# Mutational analysis of a minibinder against ribosomal protein bL17

The surface covered by the binder combined a helical face, an exposed β-strand edge and nearby loops, with charged side chains alongside a hydrophobic patch. It belonged to large ribosomal subunit protein bL17 from the Terrabacteria group.

Target sequence: MKNRKLGRDSAHRKALLRNMATSLIVHGRIETTEKKAYELRSYADKLVTLAKRGDLHARRQAAAIVFNVVADEKTGQTALQKLFDEVGPRYADRNGGYTRVIKAEKRRGDAADMAYIEFV

Starting sequence of the 76-residue minibinder: GEPYRLIDVDLKDKKEAKKGKKLIEKLAKKYFPGLEKNINLVKDDDGDYEIFIAAKYRHRERLKKMVKELKEKLKQ

Folding the sequences together gives this model.
């Protein structure tokens, strides 16, 4: 039985995607592999949808994904606060398609297909 | 805005995570003196530890060197 990815890979991948989503909220535009960028879109869409709702339940669901980091050092705004206070309202009149993926040059070391992902 | 490059470093256990945290704080002063970066030590749902580092794309070679030295020192 081949089982090199059971459980461990899933939790690691979830933590990676949570960090990428958190970084996208904080910085607005990040570079990653093309495969990861497309995978992140689903997380990002879910987070924006939750942010557009804005209620307590949505905040709790988003908090399970977004790490507790500072987004704006001047104000102490957290990534979660930025999501609900800025990102959600920005897309109040849009239904889906909140991010775009832009192909970038291959990474030198391993020739990985790279991409940028950003909020539209 | 300028994209941020992300790198993650897997850590074996809590002991290595404590060592890694101390090392990355020192290395950040060496490689990113007065420069913007974000460093996040996290524990995933399986209890495994990771260091995530974000820096502006223009600093990608600094980031690469810092991570290389971090991994080398963790092996000691």
């Amino acid at each position: 039985m081949k089982n090199r990815k059971l459980g461990r890979d899933s939790a690691h991948r979830k933590a990676l995607l949570r960090n990428m989503a958190t970084s996208l909220i904080v910085h607005g535009r990040i570079e990653t592999t093309e495969k990861k960028a497309y995978e992140l879109r689903s997380y990002a869409d879910k987070l924006v949808t939750l942010a557009k709702r804005g209620d307590l339940h949505a905040r709790r669901q988003a908090a399970a994904i977004v790490f507790n980091v500072v987004a704006d050092e001047k104000t102490g705004q957290t990534a979660l606060q930025k999501l609900f206070d800025e990102v959600g309202p920005r897309y109040a009149d849009r239904n889906g398609g909140y991010t775009r993926v832009i192909k970038a040059e291959k990474r030198r070391g391993d020739a990985a297909d790279m991409a940028y992902i950003e909020f539209v | 805005g300028e994209p941020y490059r992300l790198i993650d470093v897997d850590l074996k256990d809590k002991k290595e995570a404590k060592k890694g945290k101390k090392l990355i704080e020192k290395l950040a002063k060496k490689y990113f003196p007065g420069l913007e970066k974000n460093i996040n030590l996290v524990k995933d749902d399986d209890g495994d530890y990771e260091i995530f580092i974000a820096a502006k794309y223009r600093h990608r070679e600094r980031l690469k060197k810092m991570v290389k030295e971090l991994k080398e020192k963790l092996k000691q």

All structures and effects were computed rather than measured, with each effect resting on how a structure prediction model rated the interface. Each candidate was made from, and compared with, the best design so far, called the reference. Mutations always refer to the binder.

## 1. p.Leu6Met

Leu6, in the binder's first strand, rested against target Met20, Ser23 and Ile30. Methionine left predicted binding about the same and was not retained. It kept those contacts and reached target Asn19, while binder Phe52 gained target Ala15. The patch apparently accepted another hydrophobic side chain of similar size.

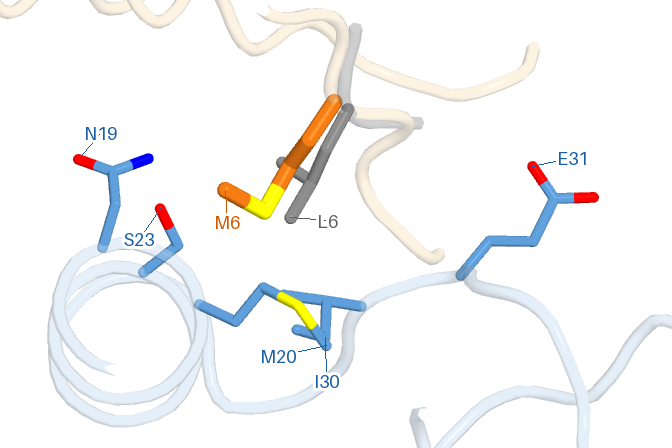
Close-up of p.Leu6Met, with the old side chain in gray, the new one in orange, and target Asn19, Met20, Ser23, Ile30 and Glu31 in blue. The close-ups each come from a single predicted structure, whose polar contacts are dashed; the discussion ignores those that don't recur across predictions.

## 2. p.Phe52Leu

Phe52, in the binder's third strand, lay against target Asn19. The leucine candidate was a poorer predicted binder. It could not be placed reliably on the target, perhaps because leucine covered the helical face less well than a flat aromatic ring.

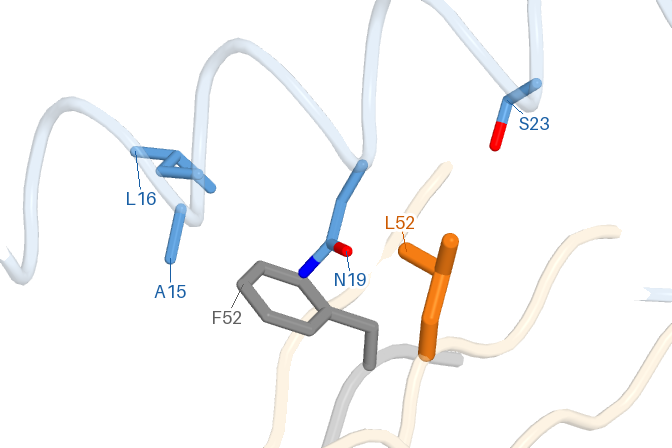
The p.Phe52Leu site with target Ala15, Leu16, Asn19 and Ser23.

## 3. p.Asp8Leu

Binder Asp8, in the first strand, only grazed target His12 and Leu16. Leucine was predicted to diminish binding, and no dependable binding geometry emerged. The faint original contacts did not explain this, although an acidic group may have suited the generally basic surroundings.

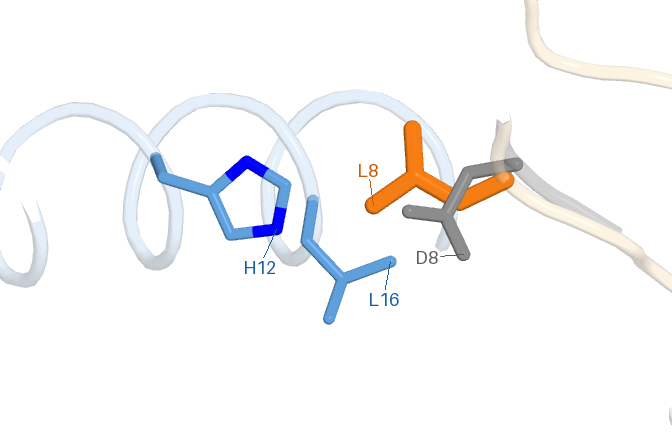
The p.Asp8Leu candidate laid onto the reference pose, beside target His12 and Leu16.

## 4. p.Arg5Glu

Arg5, in the binder's first strand, formed a salt bridge with target Glu31. Reversing its charge was expected to reduce affinity. The resulting complex was uncertain, but the mutation plausibly replaced attraction with repulsion between carboxylates.

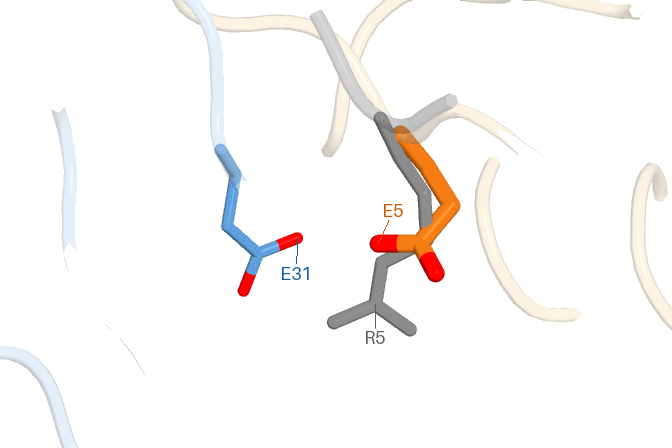
The p.Arg5Glu candidate superimposed on the reference pose, with target Glu31.

## 5. p.Arg5Gln

Glutamine put a neutral amide in place of the same arginine, the partner of target Glu31. This candidate was a poorer predicted binder and lacked a well-defined placement. Avoiding repulsion therefore seemed insufficient, suggesting that the positive charge itself mattered.

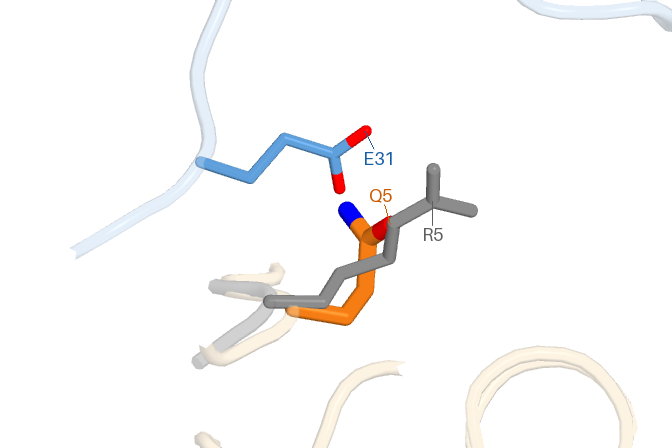
Target Glu31 beside p.Arg5Gln, overlaid on the reference pose.

## 6. p.Tyr4Trp

Binder Tyr4 leaned on target His27, while its backbone hydrogen bonded to target Arg29 and Glu31, joining the first strand to the target's strand edge. Tryptophan was predicted to boost binding greatly, and this candidate became the reference.

Trp4 kept the same partners, so its larger ring may simply have covered His27 better. Elsewhere, binder Asp48 gained a salt bridge with target Arg4, binder Phe52 met target Ala15, and binder Asn40 lost its hydrogen bond to target Asn19.

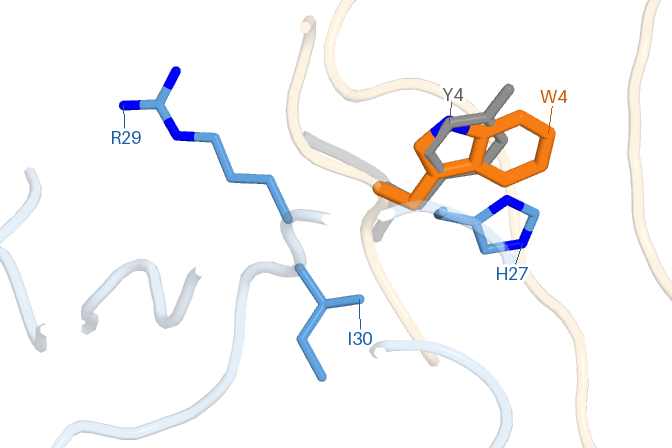
The p.Tyr4Trp site with target His27, Arg29 and Ile30.

## 7. p.Leu6Thr

In the new reference, binder Leu6 contacted target Met20 and Ser23. Threonine was expected to reduce affinity sharply. It left both partners, touching target Ile30 and hydrogen bonding to the backbone of target Glu31 instead.

Binder Asp8 gained a salt bridge with target Lys36, and binder Asn40 and Glu50 hydrogen bonded to target Asn19, but Glu50 and Phe52 lost their respective packing against target His12 and Ala15. The added polar contacts apparently could not make up for lost packing.

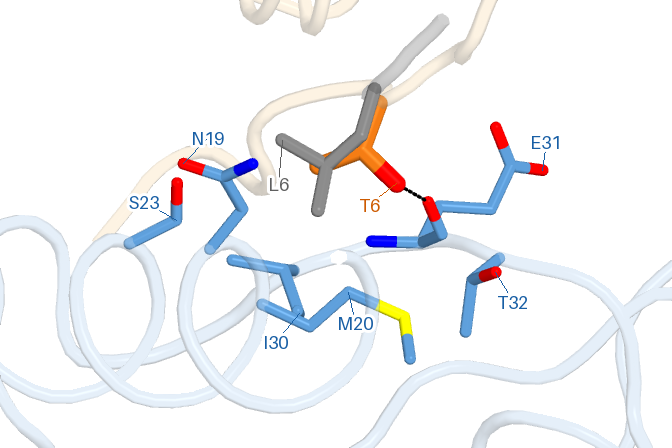
The p.Leu6Thr site among target Asn19, Met20, Ser23, Ile30, Glu31 and Thr32.

## 8. p.Arg5Asn

Asparagine replaced binder Arg5, which still paired with target Glu31. The result was a much poorer predicted binder with no trustworthy bound arrangement. A short, neutral side chain presumably offered neither the reach nor the charge for that pairing.

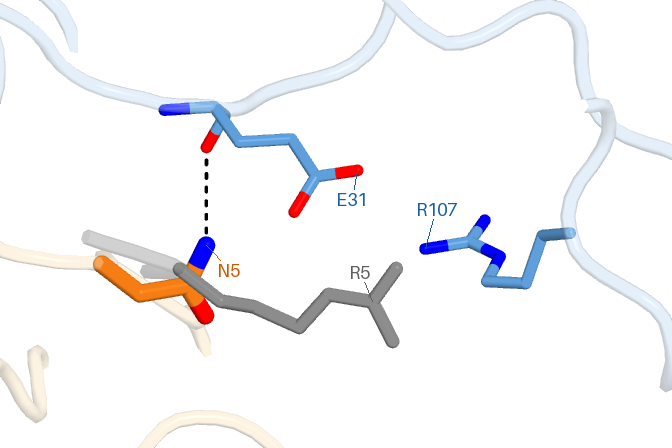
Target Glu31 and Arg107 around p.Arg5Asn.

## 9. p.Phe52Ile

Binder Phe52 now spanned target Ala15, Leu16 and Asn19. Isoleucine was predicted to diminish binding severely, and the binder's position was left unresolved. As with leucine, hydrophobicity alone seemed no substitute for the ring's breadth.

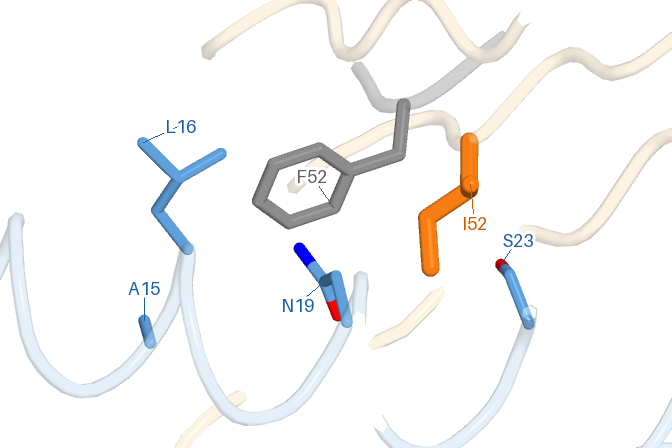
Close-up of p.Phe52Ile with target Ala15, Leu16, Asn19 and Ser23.

## 10. p.Asp8Tyr

In this reference, binder Asp8 formed a salt bridge with target Arg8 and touched target Leu16. Tyrosine was expected to reduce affinity greatly. No reliable complex was obtained. Both replacements at this position removed charge and added bulk, and either change could have been responsible.

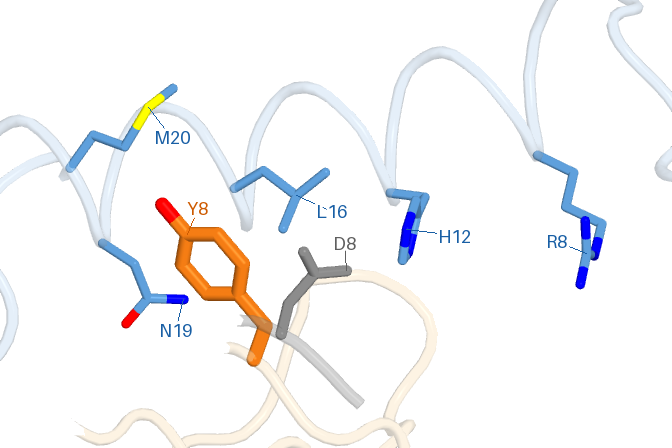
The p.Asp8Tyr site with target Arg8, His12, Leu16, Asn19 and Met20.

## 11. p.Trp4Lys

Binder Trp4 covered target His27 and paired through its backbone with target Arg29 and Glu31. Lysine gave a far poorer predicted binder whose placement was uncertain. Because lysine could in principle make the same backbone bonds, the loss pointed to the side chain: the ring was gone, and a positive charge may have been unwelcome near Arg29.

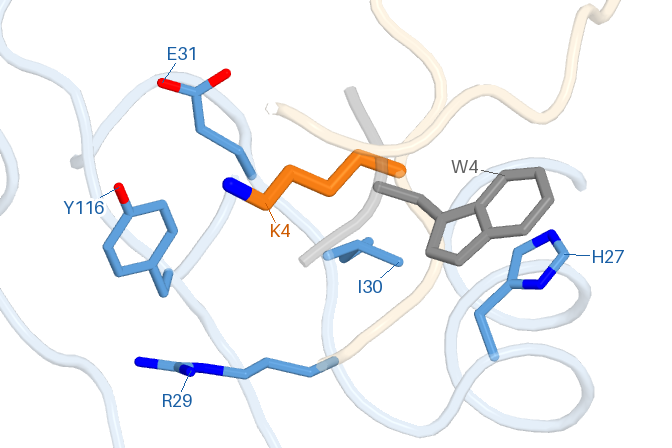
The p.Trp4Lys candidate laid onto the reference pose, with target His27, Arg29, Ile30, Glu31 and Tyr116.

## 12. p.Leu6Glu

Glutamate introduced a charge where binder Leu6 met target Met20 and Ser23. The mutation was predicted to diminish binding strongly, and it yielded no credible pose. Burying a carboxylate was probably costly at a site that had tolerated methionine but not threonine.

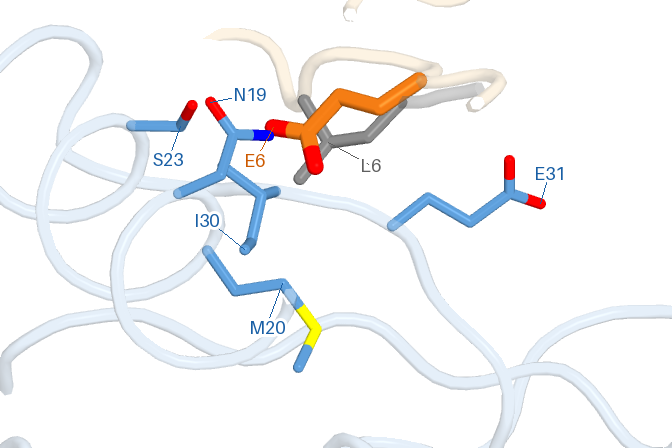
The p.Leu6Glu candidate overlaid on the reference pose, with target Asn19, Met20, Ser23, Ile30 and Glu31.

## 13. p.Arg5Gly

Glycine removed the side chain through which binder Arg5 engaged target Glu31. A large reduction in affinity was expected. Gly5 hardly reached Glu31, and binder Asp48 lost its bridge to target Arg4, although binder Asp45 gained packing against target Lys14. The missing Glu31 salt bridge again offered the simplest explanation, possibly compounded by a more flexible strand.

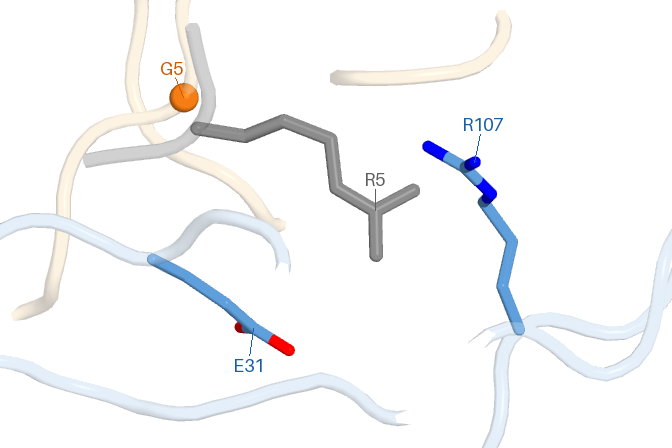
Close-up of p.Arg5Gly with target Glu31 and Arg107.

## 14. p.Asn38Asp

Asn38, in the binder's second strand, hydrogen bonded to target His27. Aspartate was expected to enhance affinity and joined Trp4 in the reference. The hydrogen bond persisted, and a carboxylate may have been a stronger acceptor for histidine than an amide. The bridge from binder Asp48 to target Arg4 disappeared, suggesting that it was dispensable.

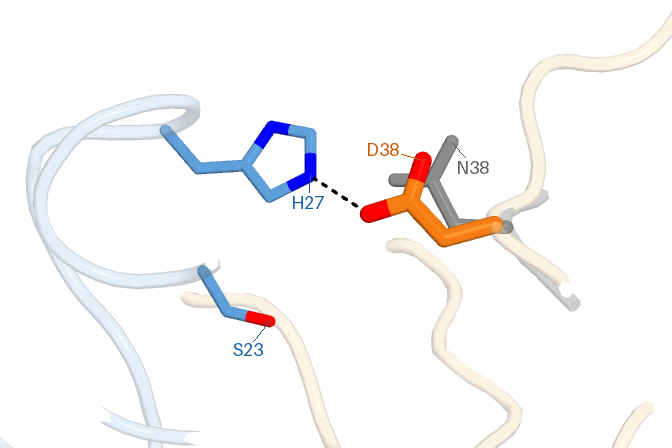
The p.Asn38Asp site with target Ser23 and His27.

## 15. p.Asp48Ala

Asp48, in the binder's third strand, made only marginal contact with target Arg8. The alanine candidate was a better predicted binder and became the reference. Ala48 settled against Arg8, which gained salt bridges with binder Asp44 and Asp46. Removing a carboxylate from this acidic cluster may have let its neighbors engage the arginine more effectively.

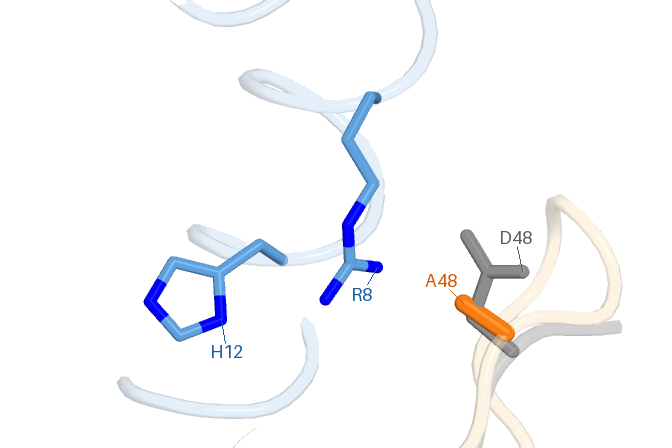
Target Arg8 and His12 beside p.Asp48Ala.

## 16. p.Phe52Val

Valine replaced the ring of binder Phe52, which lay across target Ala15, Leu16 and Asn19. Predicted binding diminished greatly, and no convincing placement was found. Together with leucine and isoleucine, this suggested that smaller aliphatic groups could not cover the helix adequately.

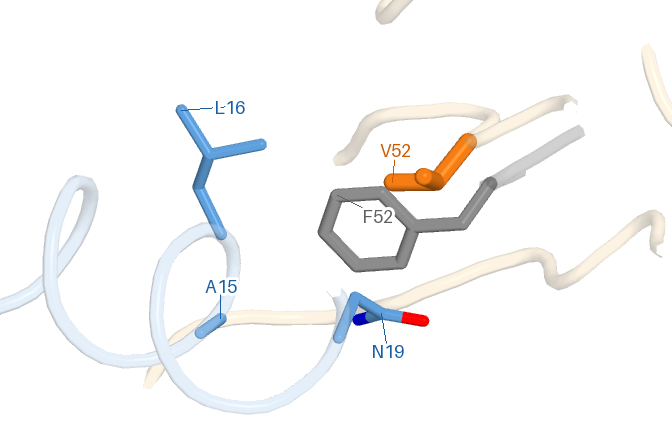
The p.Phe52Val site with target Ala15, Leu16 and Asn19.

## 17. p.Ala48Gly

Glycine removed the methyl group that binder Ala48 presented to target Arg8. Expected affinity was essentially unchanged, and alanine stayed in the reference. Gly48 only brushed Arg8, so the earlier gain probably owed more to removing aspartate than to alanine's packing.

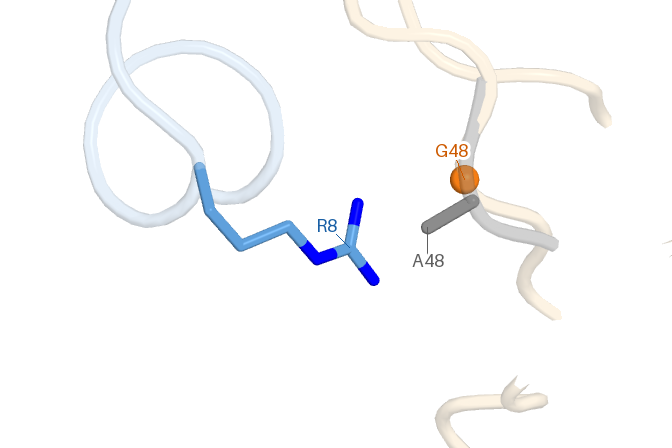
Close-up of p.Ala48Gly with target Arg8.

## 18. p.Asp44Gln

Asp44, in the binder's second strand, formed a salt bridge with target Arg8. Glutamine made the candidate a poorer predicted binder. It lay against target Ala11, His12 and Ala15 and hydrogen bonded to the His12 backbone, but these contacts were apparently worth less than the lost charge pair.

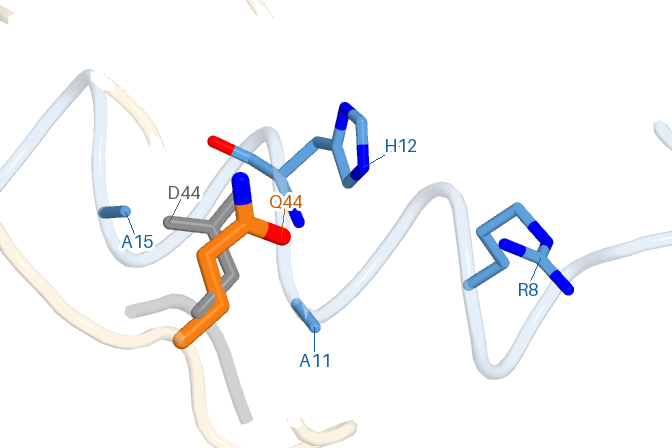
The p.Asp44Gln site with target Arg8, Ala11, His12 and Ala15.

## 19. p.Gly1Asp

Gly1, in the binder's N-terminal loop, made a backbone hydrogen bond to target Arg29. Aspartate was predicted to diminish binding greatly, leaving the bound geometry in doubt. The contacts did not explain why, although the terminus may have needed glycine's small size or flexibility.

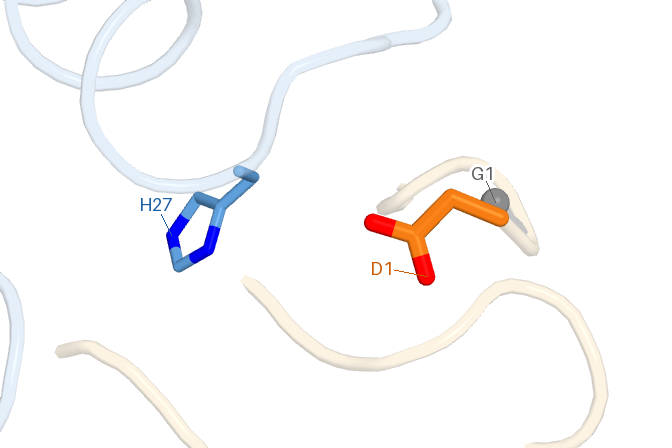
Close-up of p.Gly1Asp with target His27.

## Final design and preferences of the target

The best design was candidate 15, p.Tyr4Trp/p.Asn38Asp/p.Asp48Ala relative to the start. It was a far better predicted binder than the starting design, and its interface was modelled with confidence.

Final sequence: GEPWRLIDVDLKDKKEAKKGKKLIEKLAKKYFPGLEKDINLVKDDDGAYEIFIAAKYRHRERLKKMVKELKEKLKQ

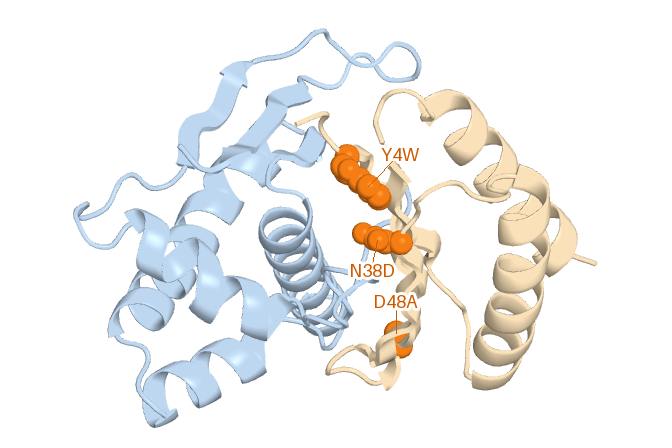
The whole final complex, with the target in pale blue, the binder in pale orange and the side chains of p.Tyr4Trp/p.Asn38Asp/p.Asp48Ala as orange spheres.

The predictions favored a binder strand paired with the target's strand edge. That strand did best with tryptophan at position 4 against target His27, arginine at 5 opposite target Glu31, and leucine or methionine at 6 over target Met20 and Ser23. Along the helical face, they favored phenylalanine at binder position 52, aspartate at 38 for target His27, and aspartate at 8. Target Arg8 was best served by acidic partners, including binder Asp44, with a small neutral residue at binder position 48.

The binder changes to avoid, on these predictions, were lysine at 4, loss of arginine at 5, polar residues at 6, bulky neutral residues at 8, smaller aliphatic residues at 52, glutamine at 44 and aspartate at 1. Where new hydrogen bonds came at the expense of hydrophobic packing or a salt bridge, predicted binding fell.